Designing a minibinder against Pseudomonas YafO

The surface covered by the binder on the Pseudomonas mRNA interferase toxin YafO spanned helices, strands and loops. It combined hydrophobic leucine, methionine and phenylalanine side chains with a glutamine, several acidic residues and some arginines.

Target sequence: MSVVVEFNSETYEALFQDVLADYPGLLSTLVTDFTRYISSDRLWLPQYFGREAAYVKPEAALDAGLMHIHIALPPTVFPDKRPQHDRTCPMGSPQQDAALVYTQGLFEENRYSLIAFLHPNAHGKAREREIMNYLVRVANRFRDRY

The binder was a 74-residue miniprotein that met this surface with helices 1 and 3.

Starting binder sequence: SEQAQLNRLLKQFADAMIADYRRRLRAGSPFLTVEEAIEAFKASISPEDAAVVERHRERFRRLGKRTSFMLGTN

All structures and outcomes here came from computation, so each verdict reflects a predicted interface and not a measured affinity. Every mutation was made in the binder, and each mutant was compared with the parent sequence, meaning the best design up to that point.

1. R66P replaced an arginine in helix 3 that hydrogen-bonded to and lay against target Gln104, near the like charge of target Arg42. The variant was one to drop, predicted to bind far worse. No reliable bound arrangement emerged. Proline lacks a backbone amide hydrogen, so it probably disrupted the helix as well as removing the bond to Gln104.

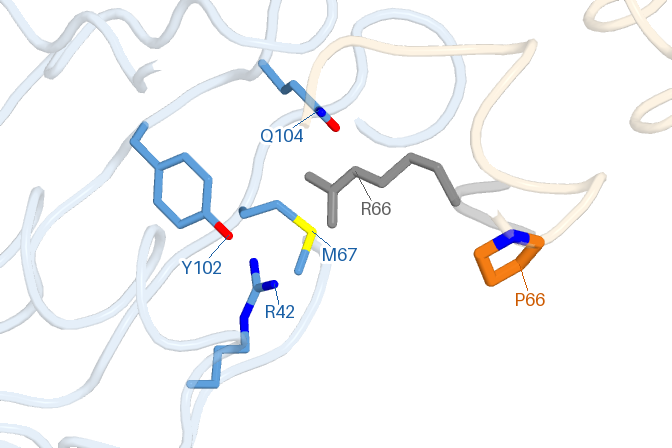
R66P laid onto the parent's pose, with the old side chain gray, the new one orange, and target Arg42, Met67, Tyr102 and Gln104 blue. Only one of the repeated predictions is pictured each time, with dashes for its possible hydrogen bonds; the text counts only contacts that most of the models share.

2. I18K and F69Y changed a helix 1 isoleucine that grazed target Leu62 and Asp63, and a helix 3 phenylalanine that rested on target Arg42. Introduced together, they were a large setback for predicted binding. The binder could not be placed with confidence. Both mutations added polar groups that may have been costly to bury, but their effects could not be separated.

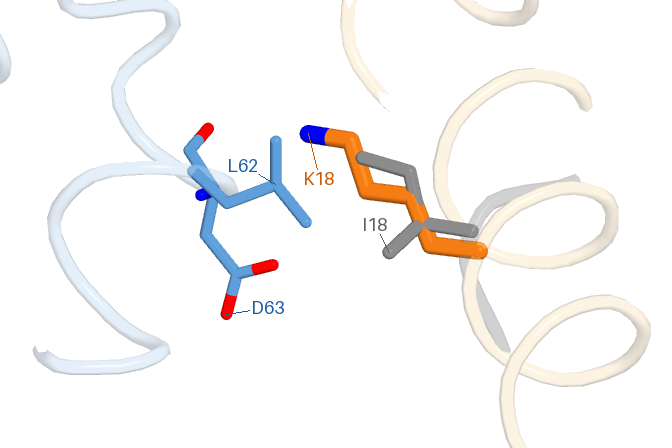
I18K beside target Leu62 and Asp63.

3. K11N and R62E altered Lys11 in helix 1, which lay against target Leu106, and Arg62 in helix 3, which formed a salt bridge with target Glu109. The complex was expected to form far less readily, and no convincing pose was found. Reversing the charge beside Glu109 plausibly turned attraction into repulsion, though the shorter asparagine may also have lost its reach to Leu106.

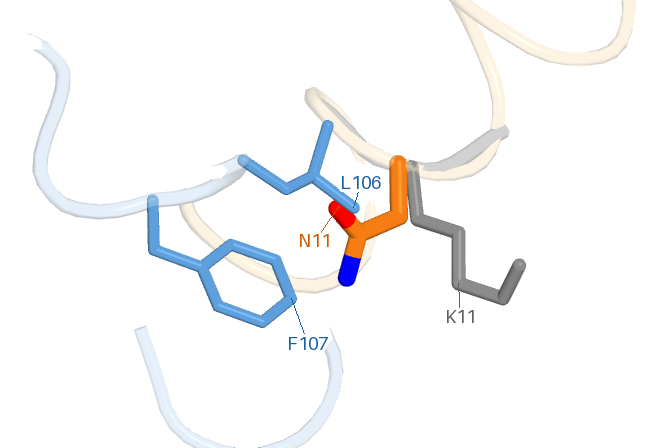
K11N laid onto the parent's pose, with target Leu106 and Phe107.

4. I18M changed only the isoleucine that lightly touched target Leu62 and Asp63. The variant brought no real gain or loss in predicted binding and was not kept. Methionine settled against Leu62, which suggested that one hydrophobic side chain could stand in for another here.

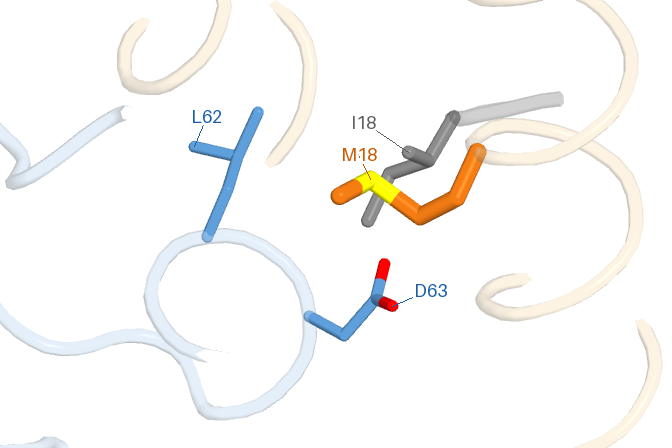
I18M near target Leu62 and Asp63.

5. N7L replaced the helix 1 asparagine that rested against target Phe107, a loop residue. In this binder it was a major setback for modelled binding, and no dependable complex was obtained. Leucine might seem a natural partner for an aromatic ring, and the contacts did not explain the result. The position may have needed a polar side chain.

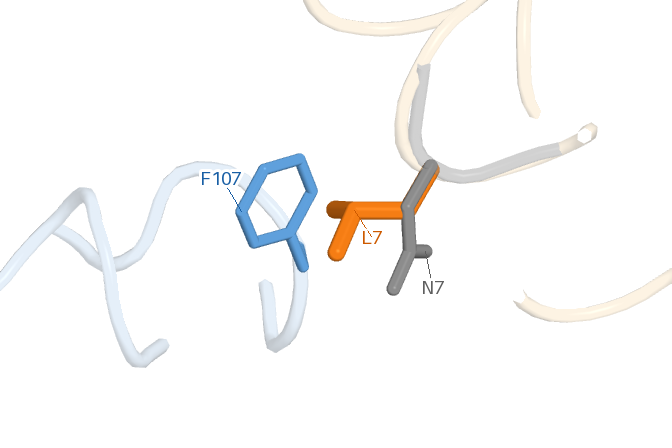
N7L laid onto the parent's pose, next to target Phe107.

6. A14E lengthened a helix 1 alanine that only just reached target Leu106. The complex was predicted to form far more readily, and this mutant became the parent sequence. Glu14 made a salt bridge with target Arg143. Elsewhere, binder Arg66 gained hydrogen bonds to the backbone of target Gln104 and Gly105 and was no longer near target Arg42, although binder Arg59 lost a bond to target Phe107 and binder Lys11 came near Arg143. The larger side chain probably engaged surface that alanine could not, but this mutant did not distinguish size from charge.

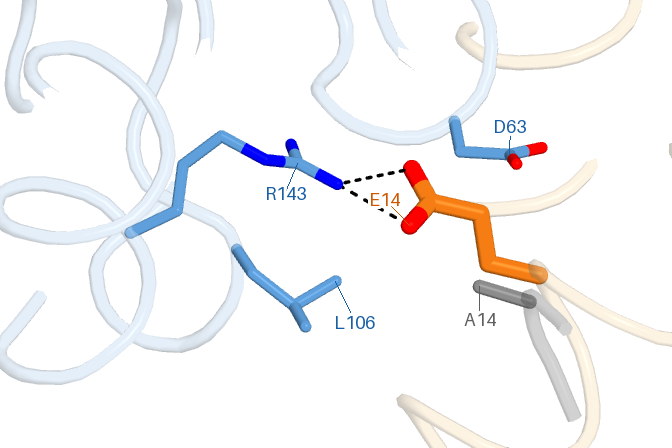
A14E with target Asp63, Leu106 and Arg143.

7. I18H and R66W replaced Ile18, now resting on target Leu62, and Arg66, which bonded to target Gln104 and Gly105 near target Arg143. The variant was dropped, with far worse predicted binding. His18 left Leu62 and hydrogen-bonded to target Asp63. Trp66 lay across target Met67, Tyr102 and Gln104, keeping a bond to Gln104 but none to the backbone. Lost hydrophobic contact at position 18 or excess bulk at 66 could have outweighed the new contacts.

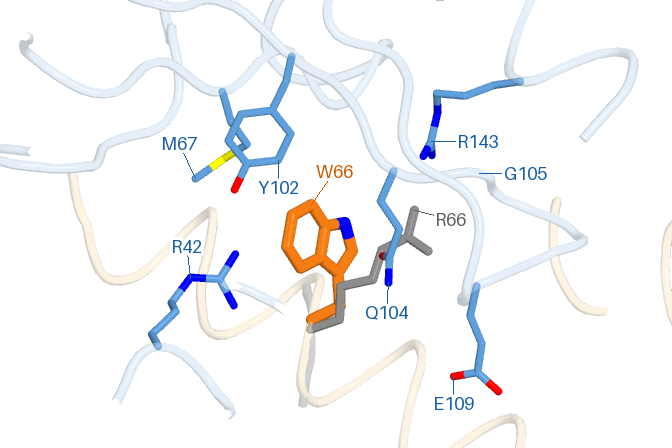
R66W among target residues including Met67, Tyr102, Gln104 and Gly105.

8. R66H changed that same arginine alone, with its bonds to target Gln104 and Gly105 and its closeness to target Arg143. It was an improvement for predicted binding and was carried forward alongside A14E. His66 gave up the backbone bonds but still touched and hydrogen-bonded to Gln104, and neither it nor binder Lys11 now set a positive charge near Arg143. A compact, largely neutral side chain probably preserved the useful contact while easing repulsion.

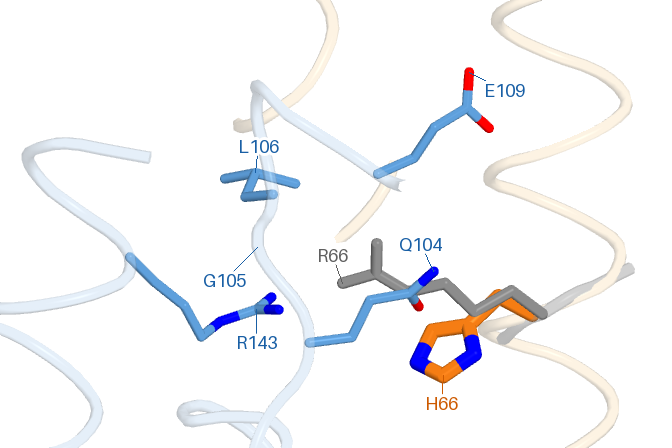
R66H with target Gln104, Gly105, Leu106, Glu109 and Arg143.

9. R59K and M70H both fell in helix 3. Arg59 had paired with target Glu109 and bonded to the backbone of target Leu106, while Met70 had covered target Gly65 and Met67. With both mutations, the complex was expected to form much less readily, and its geometry was left uncertain. Lysine may have failed to bridge two partners as arginine did, or histidine may have fitted poorly where flexible methionine had lain.

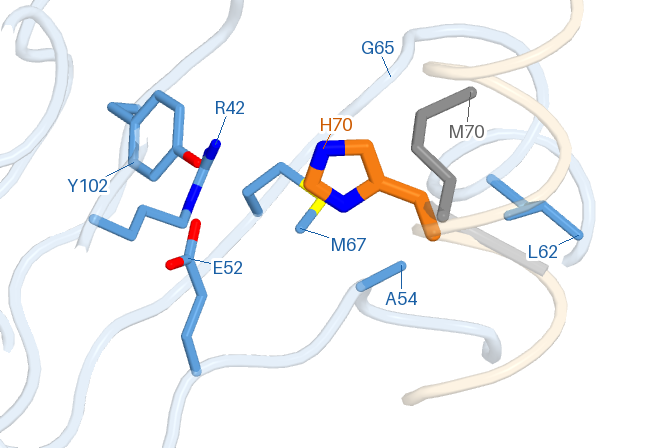
M70H laid onto the parent's pose, with target residues including Leu62, Gly65 and Met67.

10. D15Q in helix 1 and V52F in helix 3 changed residues that had no consistent contact with the target. The variant was a keeper, predicted to bind better, and became the parent sequence. Neither new residue made a lasting contact either, so the interface offered no explanation. An effect on the binder's own fold or net charge was possible, but neither mutation could be credited alone.

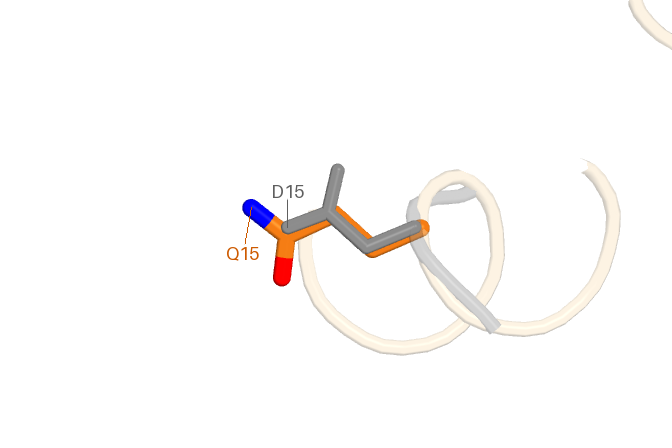
D15Q, with no target residue close enough to be drawn.

11. R22E and L63I altered Arg22 in helix 1, which formed a salt bridge with target Asp63 and bonded to the backbone of target Glu59, and Leu63 in helix 3, which leaned on target Leu106. The pair was a severe setback for computed binding. Glu22 lost the arginine's interactions and set a negative charge near Glu59, while Ile63 only brushed Leu106. Repulsion at this acidic patch was a likely cause, though looser packing may have contributed.

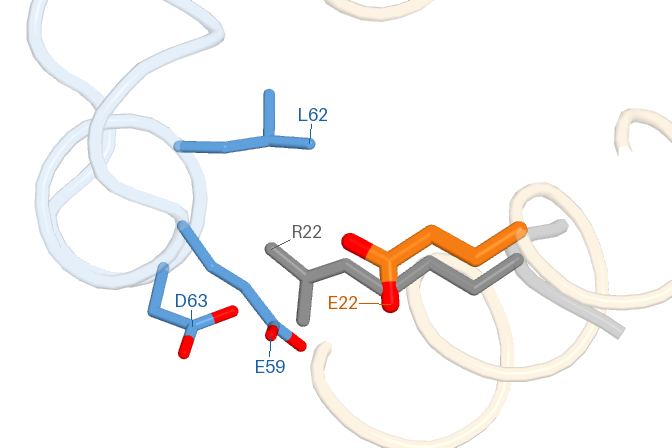
R22E facing target Glu59, Leu62 and Asp63.

12. M70R replaced the methionine that, in this parent, lay over target Leu62, Gly65 and Met67. The complex was predicted to form about as readily, and the parent sequence stood. Arg70 kept the contact with Met67 and bonded to the backbone of Leu62, but approached the like charge of target Arg143. The new bond may have offset the repulsion and reduced packing.

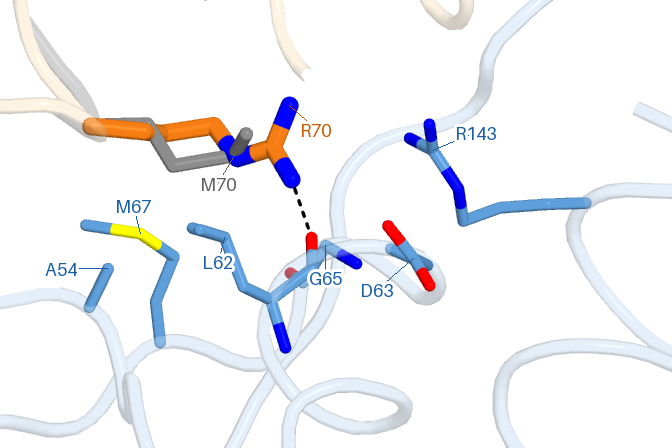
M70R with target residues including Leu62, Gly65, Met67 and Arg143.

13. N7Y put an aromatic ring in place of the asparagine beside target Phe107. The variant was one to drop, predicted to bind worse. Tyr7 still touched Phe107, and binder Arg59 regained its bond to that residue's backbone, but binder Glu14 lost the packing against target Leu106 that it had in the parent. The ring may have nudged helix 1 out of its best fit.

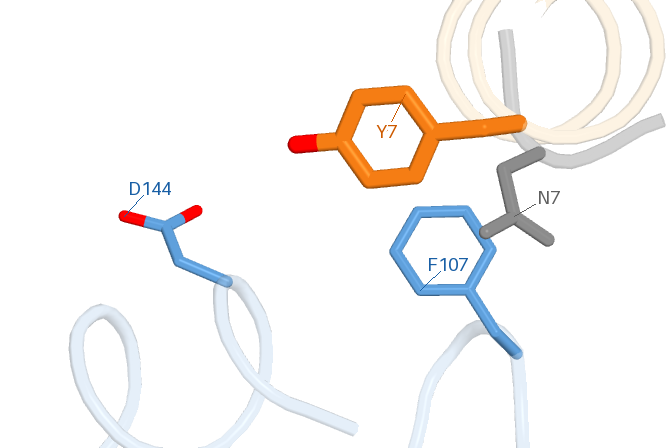
N7Y near target Phe107 and Asp144.

14. E14V and H66Q replaced Glu14, which touched target Leu106 and paired with target Arg143, and His66, which bonded to target Gln104. Together they were a neutral change for predicted binding and were not retained. Val14 stayed against Leu106 without the salt bridge. Gln66 held on to Gln104 and added a bond to the backbone of target Gly105, while binder Arg59 bonded to that of target Phe107. The salt bridge seemed dispensable, although these gains could have masked its loss.

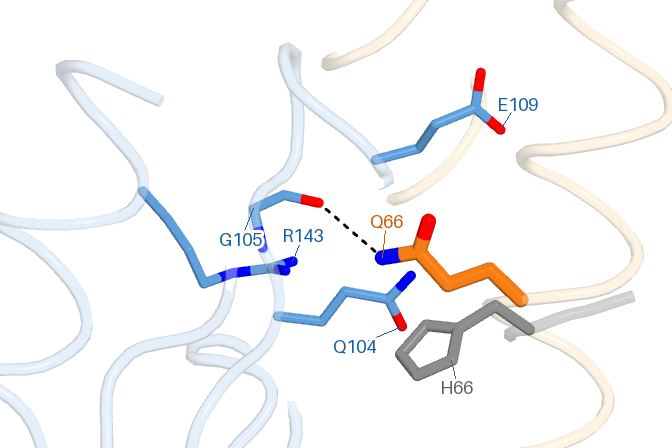
H66Q with target Gln104, Gly105, Glu109 and Arg143.

15. N7R gave a long, charged side chain to the position where asparagine met target Phe107. The complex was expected to form about as readily, so Asn7 stayed. Arg7 lay against Phe107 and hydrogen-bonded to the backbone of target Arg145, while binder Arg59 traded packing against target Glu109 for a bond to the Phe107 backbone. Length was apparently tolerated here when the side chain was flexible and polar.

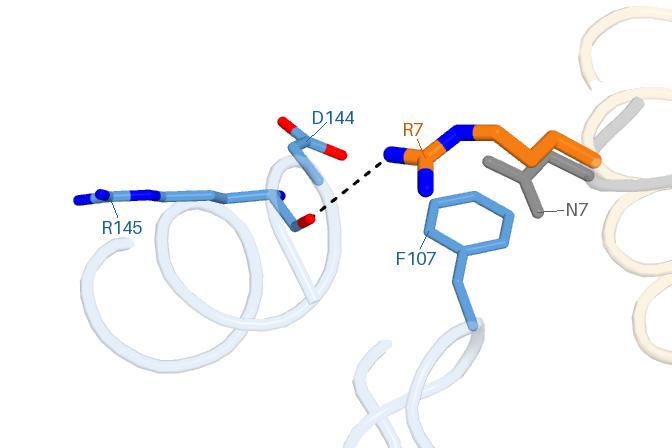
N7R beside target Phe107, Asp144 and Arg145.

16. E14A restored the starting alanine in place of the glutamate that contacted target Leu106 and Arg143. The variant was predicted to bind worse and was dropped. Ala14 made no salt bridge and scarcely reached Leu106, and a regained bond from binder Arg59 to target Phe107 did not compensate. As the earlier A14E result had suggested, alanine was probably too small for this site.

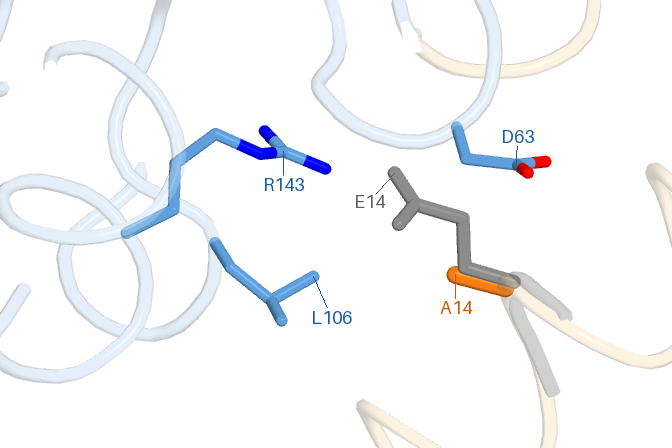
E14A with target Asp63, Leu106 and Arg143.

17. E14N exchanged the same glutamate, with its packing against target Leu106 and salt bridge to target Arg143, for an uncharged amide. The mutation was neutral for modelled binding and was not carried forward. Asn14 lost the salt bridge but stayed against Leu106, and binder Arg59 again bonded to target Phe107. Since the alanine mutant had also gained that bond, contact with Leu106 appeared to matter more than charge.

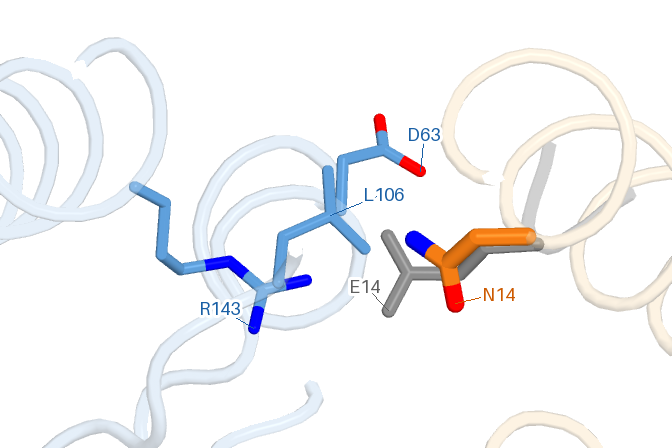
E14N near target Asp63, Leu106 and Arg143.

18. N7W substituted tryptophan for the asparagine resting on target Phe107. The complex was predicted to form less readily. Trp7 spread over target Phe107, Asp144 and Tyr146, and binder Arg59 bonded to the Phe107 backbone, yet binder Glu14 lost its packing against target Leu106. As with tyrosine, a rigid ring seemed to disturb the fit two turns along the helix.

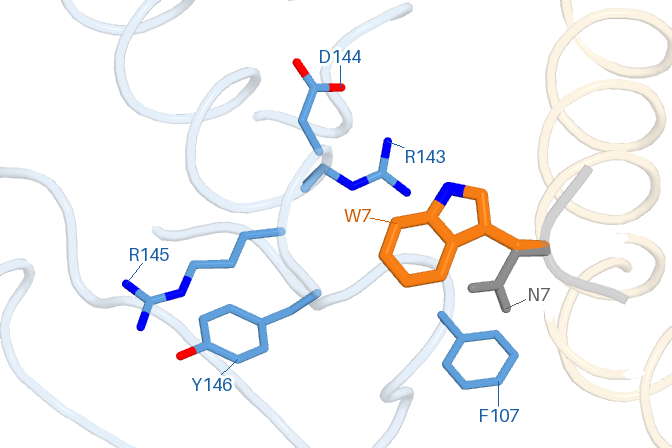
N7W with target Phe107, Arg143, Asp144, Arg145 and Tyr146.

The best design overall was mutant 10, which carried A14E, D15Q, V52F and R66H. It was predicted to bind far better than the starting sequence, and its interface was modelled with confidence.

Final binder sequence: SEQAQLNRLLKQFEQAMIADYRRRLRAGSPFLTVEEAIEAFKASISPEDAAFVERHRERFRRLGKHTSFMLGTN

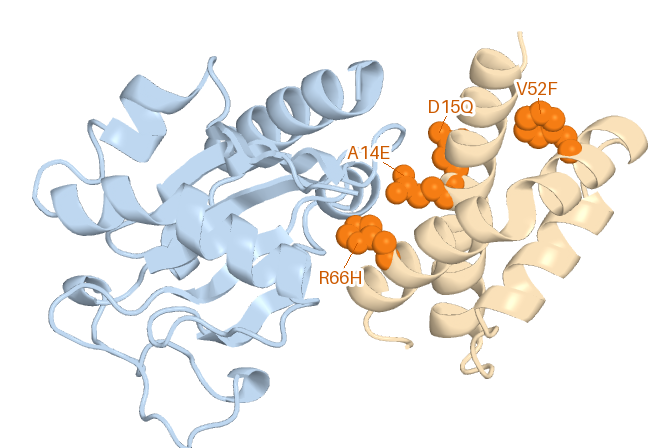
The whole final complex, with the target pale blue, the binder pale orange and the side chains that differ from the start as orange spheres.

The predictions favored a binder that fitted closely around the target loop bearing Leu106 and Phe107. Binder Lys11, Glu14 and Leu63 all met Leu106. Position 14 needed enough side chain to reach it: glutamate and asparagine served, as did valine alongside H66Q, whereas alanine fell short. Against Phe107, binder position 7 did best with polar asparagine or arginine. At binder position 66, the preference was for a compact hydrogen-bonding partner for target Gln104, such as histidine or possibly glutamine.

The favored designs also answered the target's acids with arginines, placing binder Arg22 at target Glu59 and Asp63, and binder Arg59 and Arg62 at target Glu109, although these were changed only in double mutants. Binder Ile18, Phe69, Met70 and Leu71 covered the hydrophobic patch around target Leu62 and Met67, with methionine tolerated at position 18 and arginine at 70. Binder Gln15 and Phe52 helped as a pair without steady target contacts. The predictions argued against proline at position 66, leucine or large aromatics at position 7 and, less certainly, acidic residues facing the target's acids or polar ones at position 18.